# Design review: an antibody Fv against a HigB family toxin

The target is a type II toxin-antitoxin system HigB family toxin from Cyanophyceae.

Target sequence: MLLWYERTTENDFAGLTEVRQVFPSTDGVGNFVVFNIGGNKYRLITYIDWAAQFVFIRAVLTHAEYDKEAWKNDDWYQSS

Starting binder, with residues marked VH or VL and numbered sequentially along each chain: VH: EVQLVESGGGLVQPGGSLRLSCAASGFTLSYYQMHWVRQSPGKGLEWVARIVPLFGVTRYADSVKGRFTISADTSKNTAYLQMNSLRAEDTAIYYCSRGKGVPSAAFDYWGQGTLVTVSS VL: DIQMTQSPILLSASVGDRVTITCRASQDVRRSVAWYQQRTNGSPRLLIYSASSLQSGVPSRFSGSRSGTDFTLTISSLQPEDEADYYCQQERSSPLTFGAGTKVEIK

Structure prediction before any mutation:
Amino acid sequence: MLLWYERTTENDFAGLTEVRQVFPSTDGVGNFVVFNIGGNKYRLITYIDWAAQFVFIRAVLTHAEYDKEAWKNDDWYQSS
Amino acid sequence: EVQLVESGGGLVQPGGSLRLSCAASGFTLSYYQMHWVRQSPGKGLEWVARIVPLFGVTRYADSVKGRFTISADTSKNTAYLQMNSLRAEDTAIYYCSRGKGVPSAAFDYWGQGTLVTVSS
Amino acid sequence: DIQMTQSPILLSASVGDRVTITCRASQDVRRSVAWYQQRTNGSPRLLIYSASSLQSGVPSRFSGSRSGTDFTLTISSLQPEDEADYYCQQERSSPLTFGAGTKVEIK
């Protein structure tokens, strides 16, 4: 988890393409950006305001919790 | 709704200690940056400390390094500021605030503040 | 440390006036500047973040802009409830630092 914070602090990302250069396994799911962290133990569910360069952490989930898709009930989530 | 409530302020002599609490509700504290910011007539608004509990990150202003410790108890959704070796210049209203995102911090919610007075 | 030099210290204006407050960073902070309002006996309230992004729930008469290391907060038509102190803050690097404040008074 600390490595993700350090890399995110060190970089300005214009979009998902730039994020994937630093975090290759990153997925865009609707308007959320999902990171694999902790040696692939967890999914970090985020919303990114690209213009403001703010990353908002919405949840930290195990793979099993992520697969249940309850995180899509987040008020911030938009499927397209 | 998001709320932050500070407590633990009071009158203390120089060299003394206080522990401030910041009880958070309406959000998961560990996912955010939590900060202490103080305000005094002589120095205005002054950032004191930051914790990002999810990542185990803490940062301190030089004026408080070695004397103050920021911490969080995620099970109580509460942040703390342990203040040791207090000095007259630490007299201020202490606010806890939430950083809007990561890594940059705009403080989108603030508590009501708790007064710390350091005087003999 | 990055210094934030805010001006004016005091601004007196009438309801309906356009009000501009400026803040200069002592070094490059990119867009990482926030603006706060603090009414008498109140806590600071976020108005603008990332130089020009309006915080949710803040009236659209508030706006922010950047030119290099110079940042401005503008109130397009001053309202009675806008009487307050205003602070800029750089969000780029520790220690996070604030301007000294601008008191806005209604004539």
């Amino acid at each position: 988890m600390l490595l993700w914070y350090e890399r995110t602090t060190e970089n300005d990302f214009a979009g998902l393409t730039e994020v994937r250069q630093v975090f290759p396994s990153t997925d865009g799911v609707g308007n959320f950006v999902v990171f694999n962290i902790g040696g692939n133990k967890y999914r970090l569910i985020t919303y990114i305001d690209w213009a403001a360069q703010f990353v908002f952490i919405r949840a930290v989930l195990t793979h099993a919790e992520y697969d249940k898709e309850a995180w899509k009930n987040d008020d911030w989530y938009q499927s397209s | 709704e998001v709320q932050l409530v500070e407590s633990g302020g009071g009158l203390v002599q120089p060299g003394g200690s206080l522990r401030l609490s910041c009880a958070a509700s309406g959000f998961t504290l560990s996912y955010y940056q939590m900060h202490w910011v103080r305000q005094s007539p002589g120095k205005g608004l002054e950032w004191v400390a930051r914790i990002v509990p999810l990542f185990g990150v803490t940062r301190y202003a030089d004026s408080v390094k070695g004397r103050f410790t920021i911490s969080a108890d995620t099970s109580k959704n509460t942040a703390y500021l342990q203040m040791n070796s207090l000095r007259a210049e630490d007299t201020a209203i202490y606010y806890c605030s939430r950083g809007k995102g990561v890594p940059s911090a705009a403080f989108d919610y603030w508590g009501q503040g708790t007064l710390v007075t350091v005087s003999s | 440390d990055i210094q934030m030099t805010q001006s004016p210290i005091l601004l007196s204006a009438s309801v309906g006036d356009r009000v501009t407050i400026t803040c200069r960073a002592s070094q490059d902070v990119r867009r990482s500047v926030a603006w706060y309002q603090q009414r008498t006996n109140g806590s600071p309230r976020l108005l603008i973040y990332s130089a020009s992004s309006l915080q949710s729930g803040v009236p659209s008469r508030f706006s922010g802009s950047r030119s290099g290391t110079d940042f401005t907060l503008t109130i397009s038509s001053l309202q009675p409830e806008d009487e307050a102190d205003y602070y800029c803050q750089q969000e780029r690097s520790s220690p996070l630092t604030f301007g000294a404040g601008t008191k806005v008074e209604i004539k």

Every structure and outcome here is a computed prediction, unconfirmed by experiment.

## Around target Phe54 and Arg58

The first variant pairs VH K100F with VL Y49E, and predicted target engagement falls far below that of the starting design. VH Lys100 in CDR-H3 originally rests against target Phe54 and Phe56, while framework residue VL Tyr49 covers target Ala52 and Phe54. The variant has no reliable pose. Putting a carboxylate beside this nonpolar patch could be costly, but neither swap can be blamed alone.

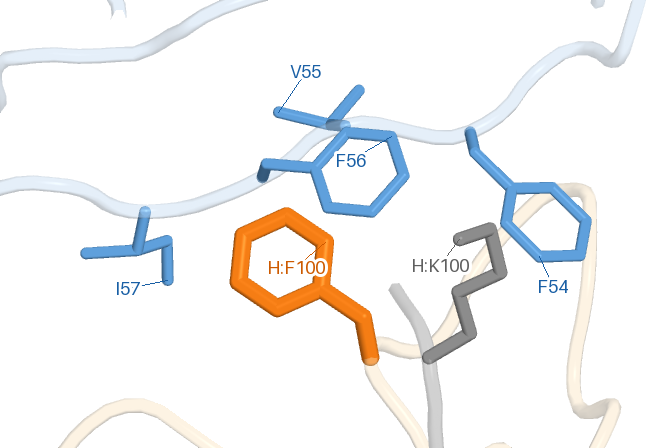
VH K100F overlaid on the starting pose near target Phe54 to Ile57, with the old side chain gray, the new one orange and target residues blue. The close-ups each come from a single predicted structure, whose polar contacts are dashed; the text goes by what most predictions agree on, which may be fewer bonds.

Modelling VH S104R suggests better binding. The CDR-H3 serine meets only target Phe54. Arginine keeps that contact and adds a salt bridge to target Asp12 and a hydrogen bond to the Thr9 backbone, so its reach and charge probably both help. Nearby, VH Val102 gains target Trp4 and Val55 and VH Pro103 gains target Thr8, although VH Ala106 leaves target Phe54. This variant becomes the current lead.

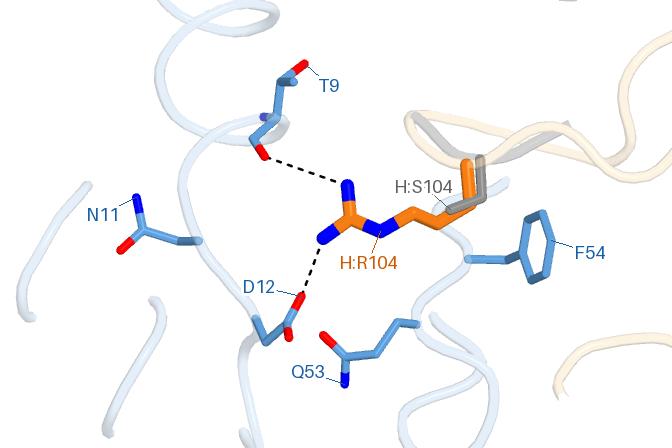
VH S104R among target Thr9, Asp12 and Phe54.

The VH Y32Q variant roughly keeps its predicted affinity. The CDR-H1 tyrosine only grazes target Arg58, and glutamine finds no lasting partner, so the ring appears to contribute little. The swap is not carried forward.

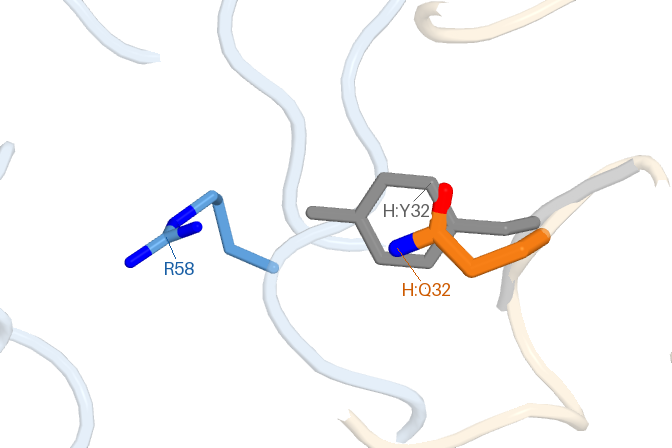
VH Y32Q beside target Arg58.

## CDR-H2 and the target's N-terminal helix

Together, VH L54N and VH V102I greatly weaken predicted binding. VH Leu54 sits among target Met1, Ile57 and Val60, whereas the polar asparagine merely brushes Met1 and Val60. VH Ile102 preserves the backbone hydrogen bond to target Val55 but shifts its packing from that residue to Ile57. Lost hydrophobic contact and crowding are both plausible causes, and the current lead stands.

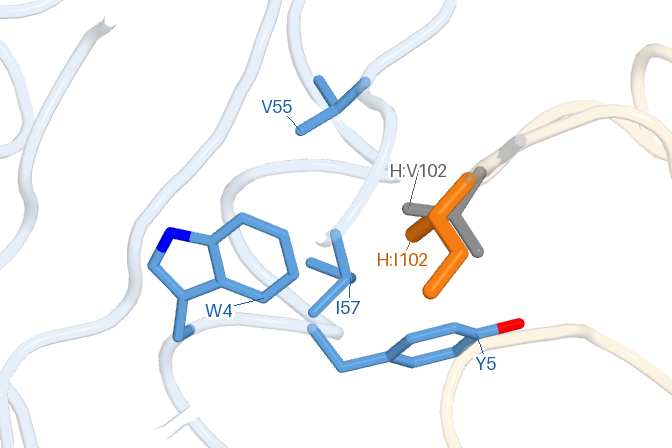
VH V102I with target Trp4, Tyr5, Val55 and Ile57.

On a computed assessment, VH V52Y with VH F55Y seems to hurt binding badly. In the current lead, VH Val52 touches target Tyr5, and VH Phe55 nestles among target Met1, Trp4, Tyr5 and Ile57. Two tyrosines add bulk and hydroxyl groups that this cluster may not accommodate, though there is no dependable pose to check this against. Both swaps are dropped.

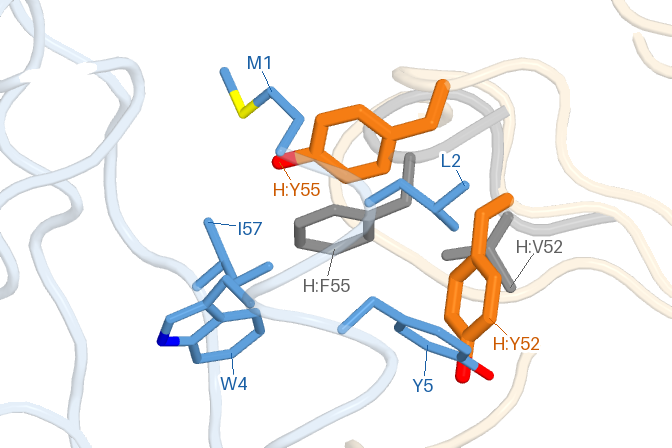
VH V52Y and VH F55Y overlaid on the earlier pose near target Met1, Trp4, Tyr5 and Ile57.

## CDR-H3 between the target's helix and strand

With VH R104T, modelled engagement is sharply reduced relative to the current lead. Threonine still meets target Phe54, and VH Ala106 returns to that ring, but the bonds to target Asp12 and Thr9 disappear. A short, neutral side chain apparently cannot replace arginine, which stays.

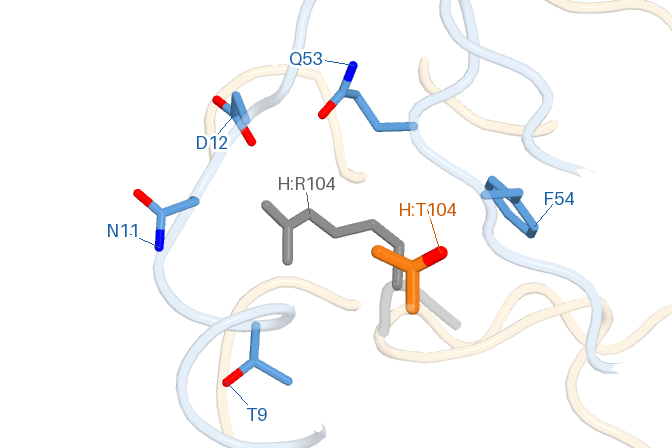
VH R104T near target Thr9, Asp12 and Phe54.

The prediction for VH G101V points to much poorer binding. Glycine lies lightly along target Phe54, Val55 and Phe56. Valine picks up target Ile57, but VH Val102 loses its packing against target Val55 and VH Arg104 loses its bond to target Thr9. The loop may need glycine's small size or backbone freedom to seat its neighbours, and glycine is retained.

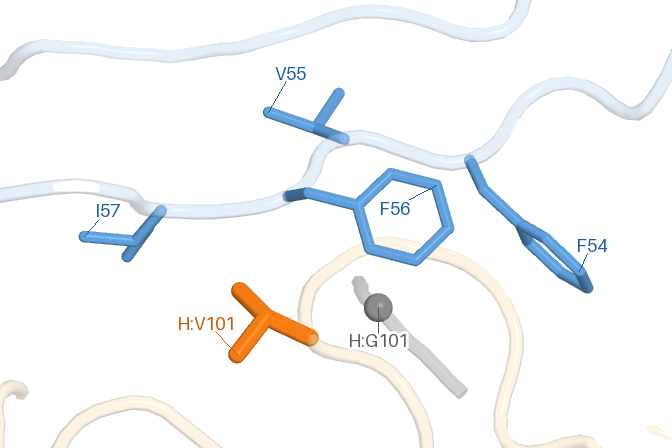
VH G101V along target Phe54 to Ile57.

The VH R104G variant is expected to lose much of its affinity. Glycine gives up arginine's polar bonds and scarcely reaches target Phe54. The effects also spread: VH Val102 stops packing against target Trp4 and Val55, and VL Arg92 loses its salt bridge to target Asp12. This suggests that arginine helps organize the surrounding interface. The current lead is unchanged.

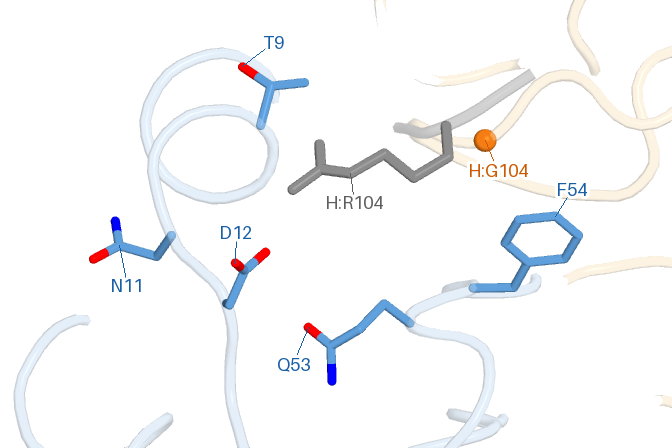
VH R104G near target Thr9, Asp12 and Phe54.

VH P103T improves predicted binding. Proline contacts target Thr8 and Thr9, while threonine spans Thr9 and Val55. Target Tyr5 gains hydrogen bonds from VH Gln33 and VH Val102, the latter through backbone, and target Ile57 exchanges VH Leu54 for VH Val102 as a partner. Removing proline's rigid ring may let the loop settle more favorably.

VH Arg104 meanwhile loses its bonds to target Thr9 and Asp12, so its value may lie in reaching polar partners generally. The current lead now carries VH S104R and VH P103T.

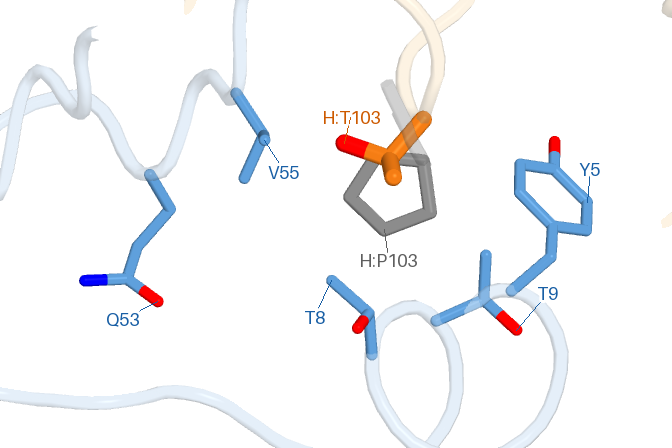
VH P103T among target Tyr5, Thr8, Thr9 and Val55.

## The aromatic patches at target Tyr5 and Phe54

Combining VH F55H with VH K100I leaves computed engagement far below the current lead's. Histidine keeps target Tyr5 and adds Leu2, but abandons Met1, Trp4 and Ile57. Isoleucine meets target Phe54 and Phe56 just as lysine does. VH Leu54, VH Val57 and VH Thr103 also lose packing. A smaller, more polar ring may unsettle the hydrophobic cluster, but its effect is not isolated. Neither swap is kept.

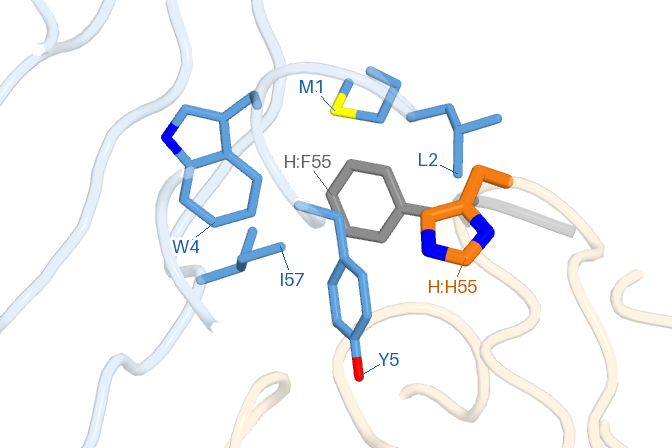
VH F55H with target Met1, Leu2, Trp4, Tyr5 and Ile57.

Modelling VH G101Y with VH R104I suggests far poorer binding. In the current lead, VH Gly101 skims target Val55 and Phe56, and VH Arg104 hydrogen-bonds to the backbone of target Ala52 and Gln53. The variant cannot be placed with confidence and is set aside. Isoleucine's side chain cannot make those bonds, and tyrosine may crowd the strand, consistent with the earlier single swaps at both positions.

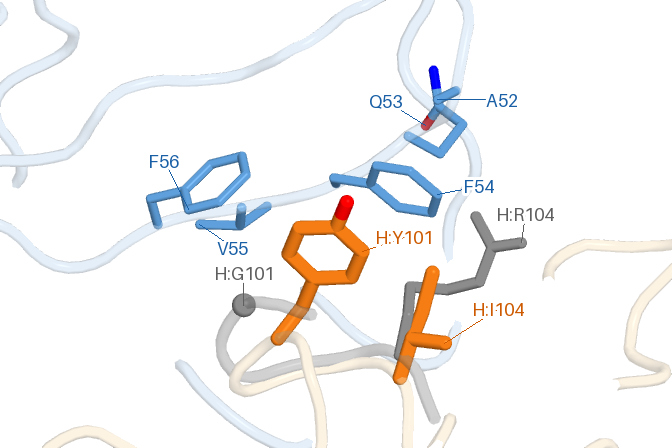
VH G101Y and VH R104I with target Ala52 to Phe56.

The variant carrying VH V52Y alone loses predicted affinity. Tyrosine contacts target Tyr5 as valine does, but the network around it changes: Tyr5 gains a hydrogen bond from VH Arg50 and loses those from VH Gln33 and VH Val102. The larger ring probably disturbs a useful arrangement, and valine stays.

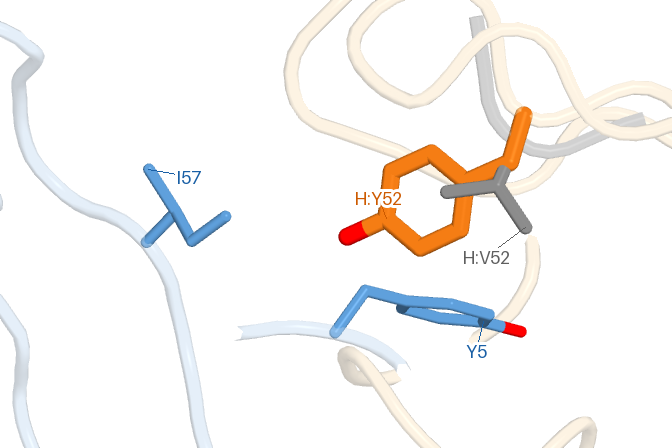
VH V52Y beside target Tyr5 and Ile57.

VL Y49F has essentially no effect on predicted binding. Either ring lies against target Phe54, which implies that the hydroxyl is dispensable. The current lead keeps tyrosine.

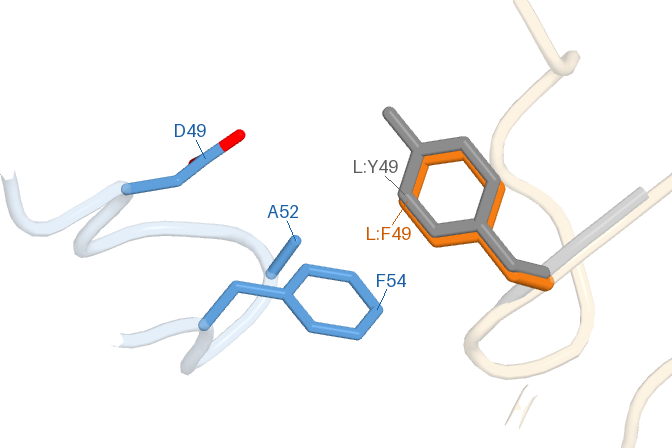
VL Y49F near target Asp49, Ala52 and Phe54.

In the model, VH V102W seems to hurt binding severely. Tryptophan keeps valine's backbone bond to target Val55 and adds packing against Trp4 and Tyr5, while VH Arg104 regains target Asp12 but releases Ala52. However, target Tyr5 loses its hydrogen bonds to VH Gln33 and VH position 102, and VH Phe55 leaves target Ile57. The bulky indole likely displaces more useful contacts than it supplies, and the swap is dropped.

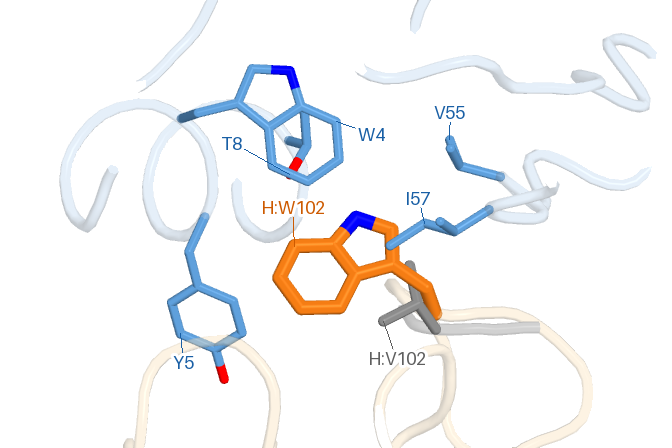
VH V102W among target Trp4, Tyr5, Val55 and Ile57.

## The edges of the site

With VH Y31N, predicted engagement is reduced relative to the current lead. The CDR-H1 tyrosine spreads across target Ile57, Ala59 and Val60, whereas asparagine reaches only Ile57. VH Leu54 regains target Ile57, but apparently cannot make up for the broad ring. Tyrosine stays.

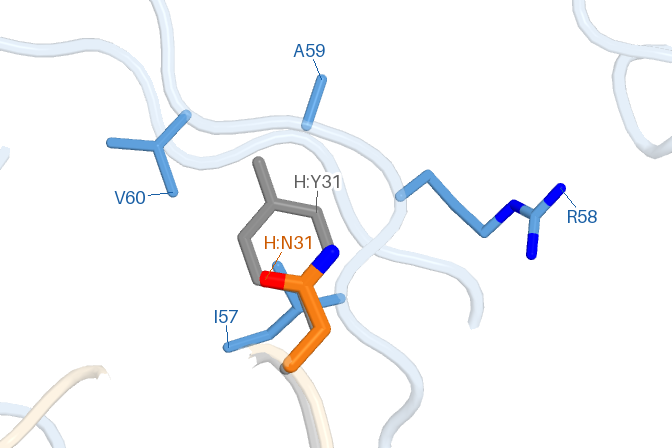
VH Y31N along target Ile57 to Val60.

The prediction for VH K100R with VL S53F indicates better binding. Arginine preserves lysine's packing against target Phe54 and Phe56 and adds a salt bridge to Asp49. In CDR-L2, where serine has no stable partner, phenylalanine covers target Ala51 and Ala52. VH Ala106 also returns to target Phe54. Either the charge pair or the new nonpolar contact could explain the gain, and both swaps join the current lead.

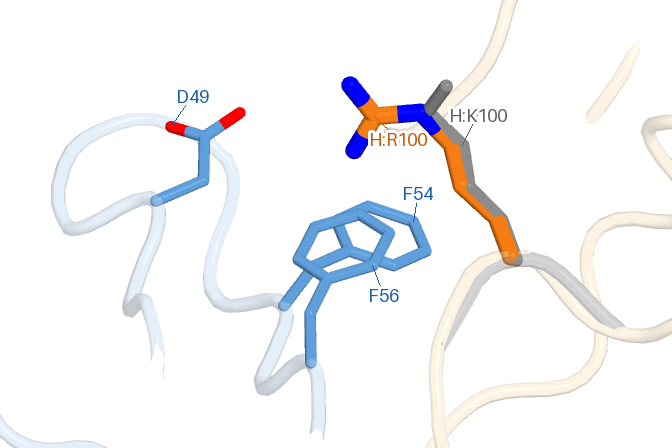
VH K100R with target Asp49, Phe54 and Phe56.

The variant with VH T103R and VH A106R suffers a large loss of predicted affinity. VH Arg103 trades threonine's contact with target Thr9 for bonds to Asp12 and the Asn11 backbone, and VH Arg106 meets target Phe54 as alanine does. Elsewhere, bonds break between VH Arg100 and target Asp49, VH Val102 and target Tyr5, and VH Arg104 and target Ala52. Extra bulk and charge may distort an already arginine-rich loop. Neither swap is kept.

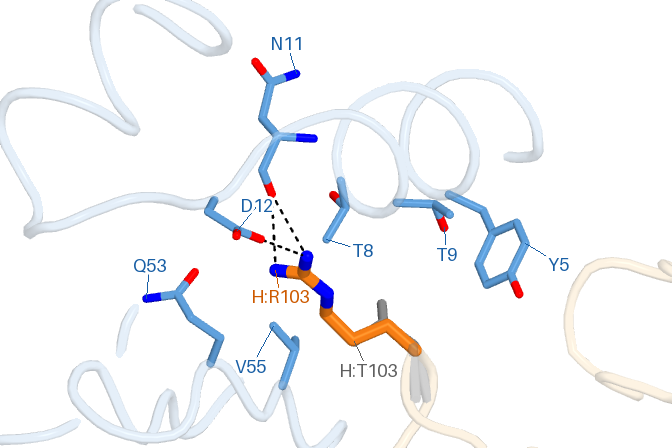
VH T103R near target Thr9, Asn11, Asp12 and Val55.

## The interface as a whole

The best design carries VH K100R, VH P103T, VH S104R and VL S53F. It has a confidently modelled interface and is predicted to bind far better than the starting design.

Final sequence: VH: EVQLVESGGGLVQPGGSLRLSCAASGFTLSYYQMHWVRQSPGKGLEWVARIVPLFGVTRYADSVKGRFTISADTSKNTAYLQMNSLRAEDTAIYYCSRGRGVTRAAFDYWGQGTLVTVSS VL: DIQMTQSPILLSASVGDRVTITCRASQDVRRSVAWYQQRTNGSPRLLIYSASFLQSGVPSRFSGSRSGTDFTLTISSLQPEDEADYYCQQERSSPLTFGAGTKVEIK

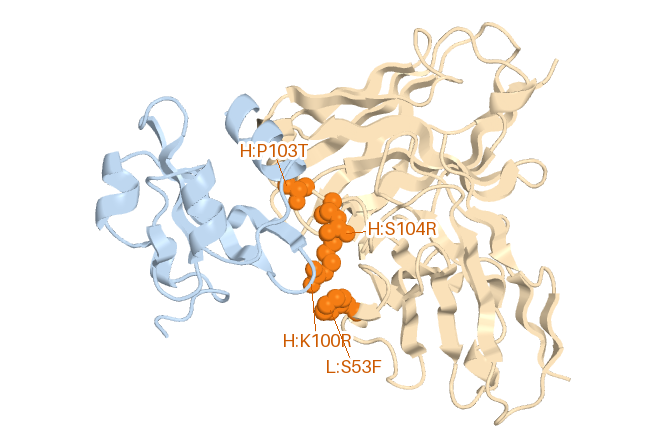
The whole final complex, with the target pale blue, the binder pale orange and side chains that differ from the start as orange spheres.

The predictions favor hydrophobic cover for target Met1, Trp4, Tyr5, Ile57 and Val60, supplied by the rings of VH Tyr31 and VH Phe55 and the aliphatic VH Val52 and VH Leu54. In CDR-H3, they favor VH Gly101, a compact VH Val102 paired with the backbone of target Val55, and threonine at VH position 103. Arginines suit VH positions 100 and 104, where they can lie against target Phe54 while reaching Asp49 or the target backbone. Aromatic rings at VL positions 49 and 53 cover target Phe54, Ala51 and Ala52, although the benefit of VL Phe53 is not separated from that of VH Arg100.

The predictions disfavor added bulk at VH positions 52, 101 and 102 and shorter side chains at VH positions 31 and 104. Paired swaps also caution against polar replacements in the CDR-H2 cluster and further arginines in CDR-H3. A new contact, even a salt bridge to target Asp12, has to be weighed against what the neighbouring residues lose.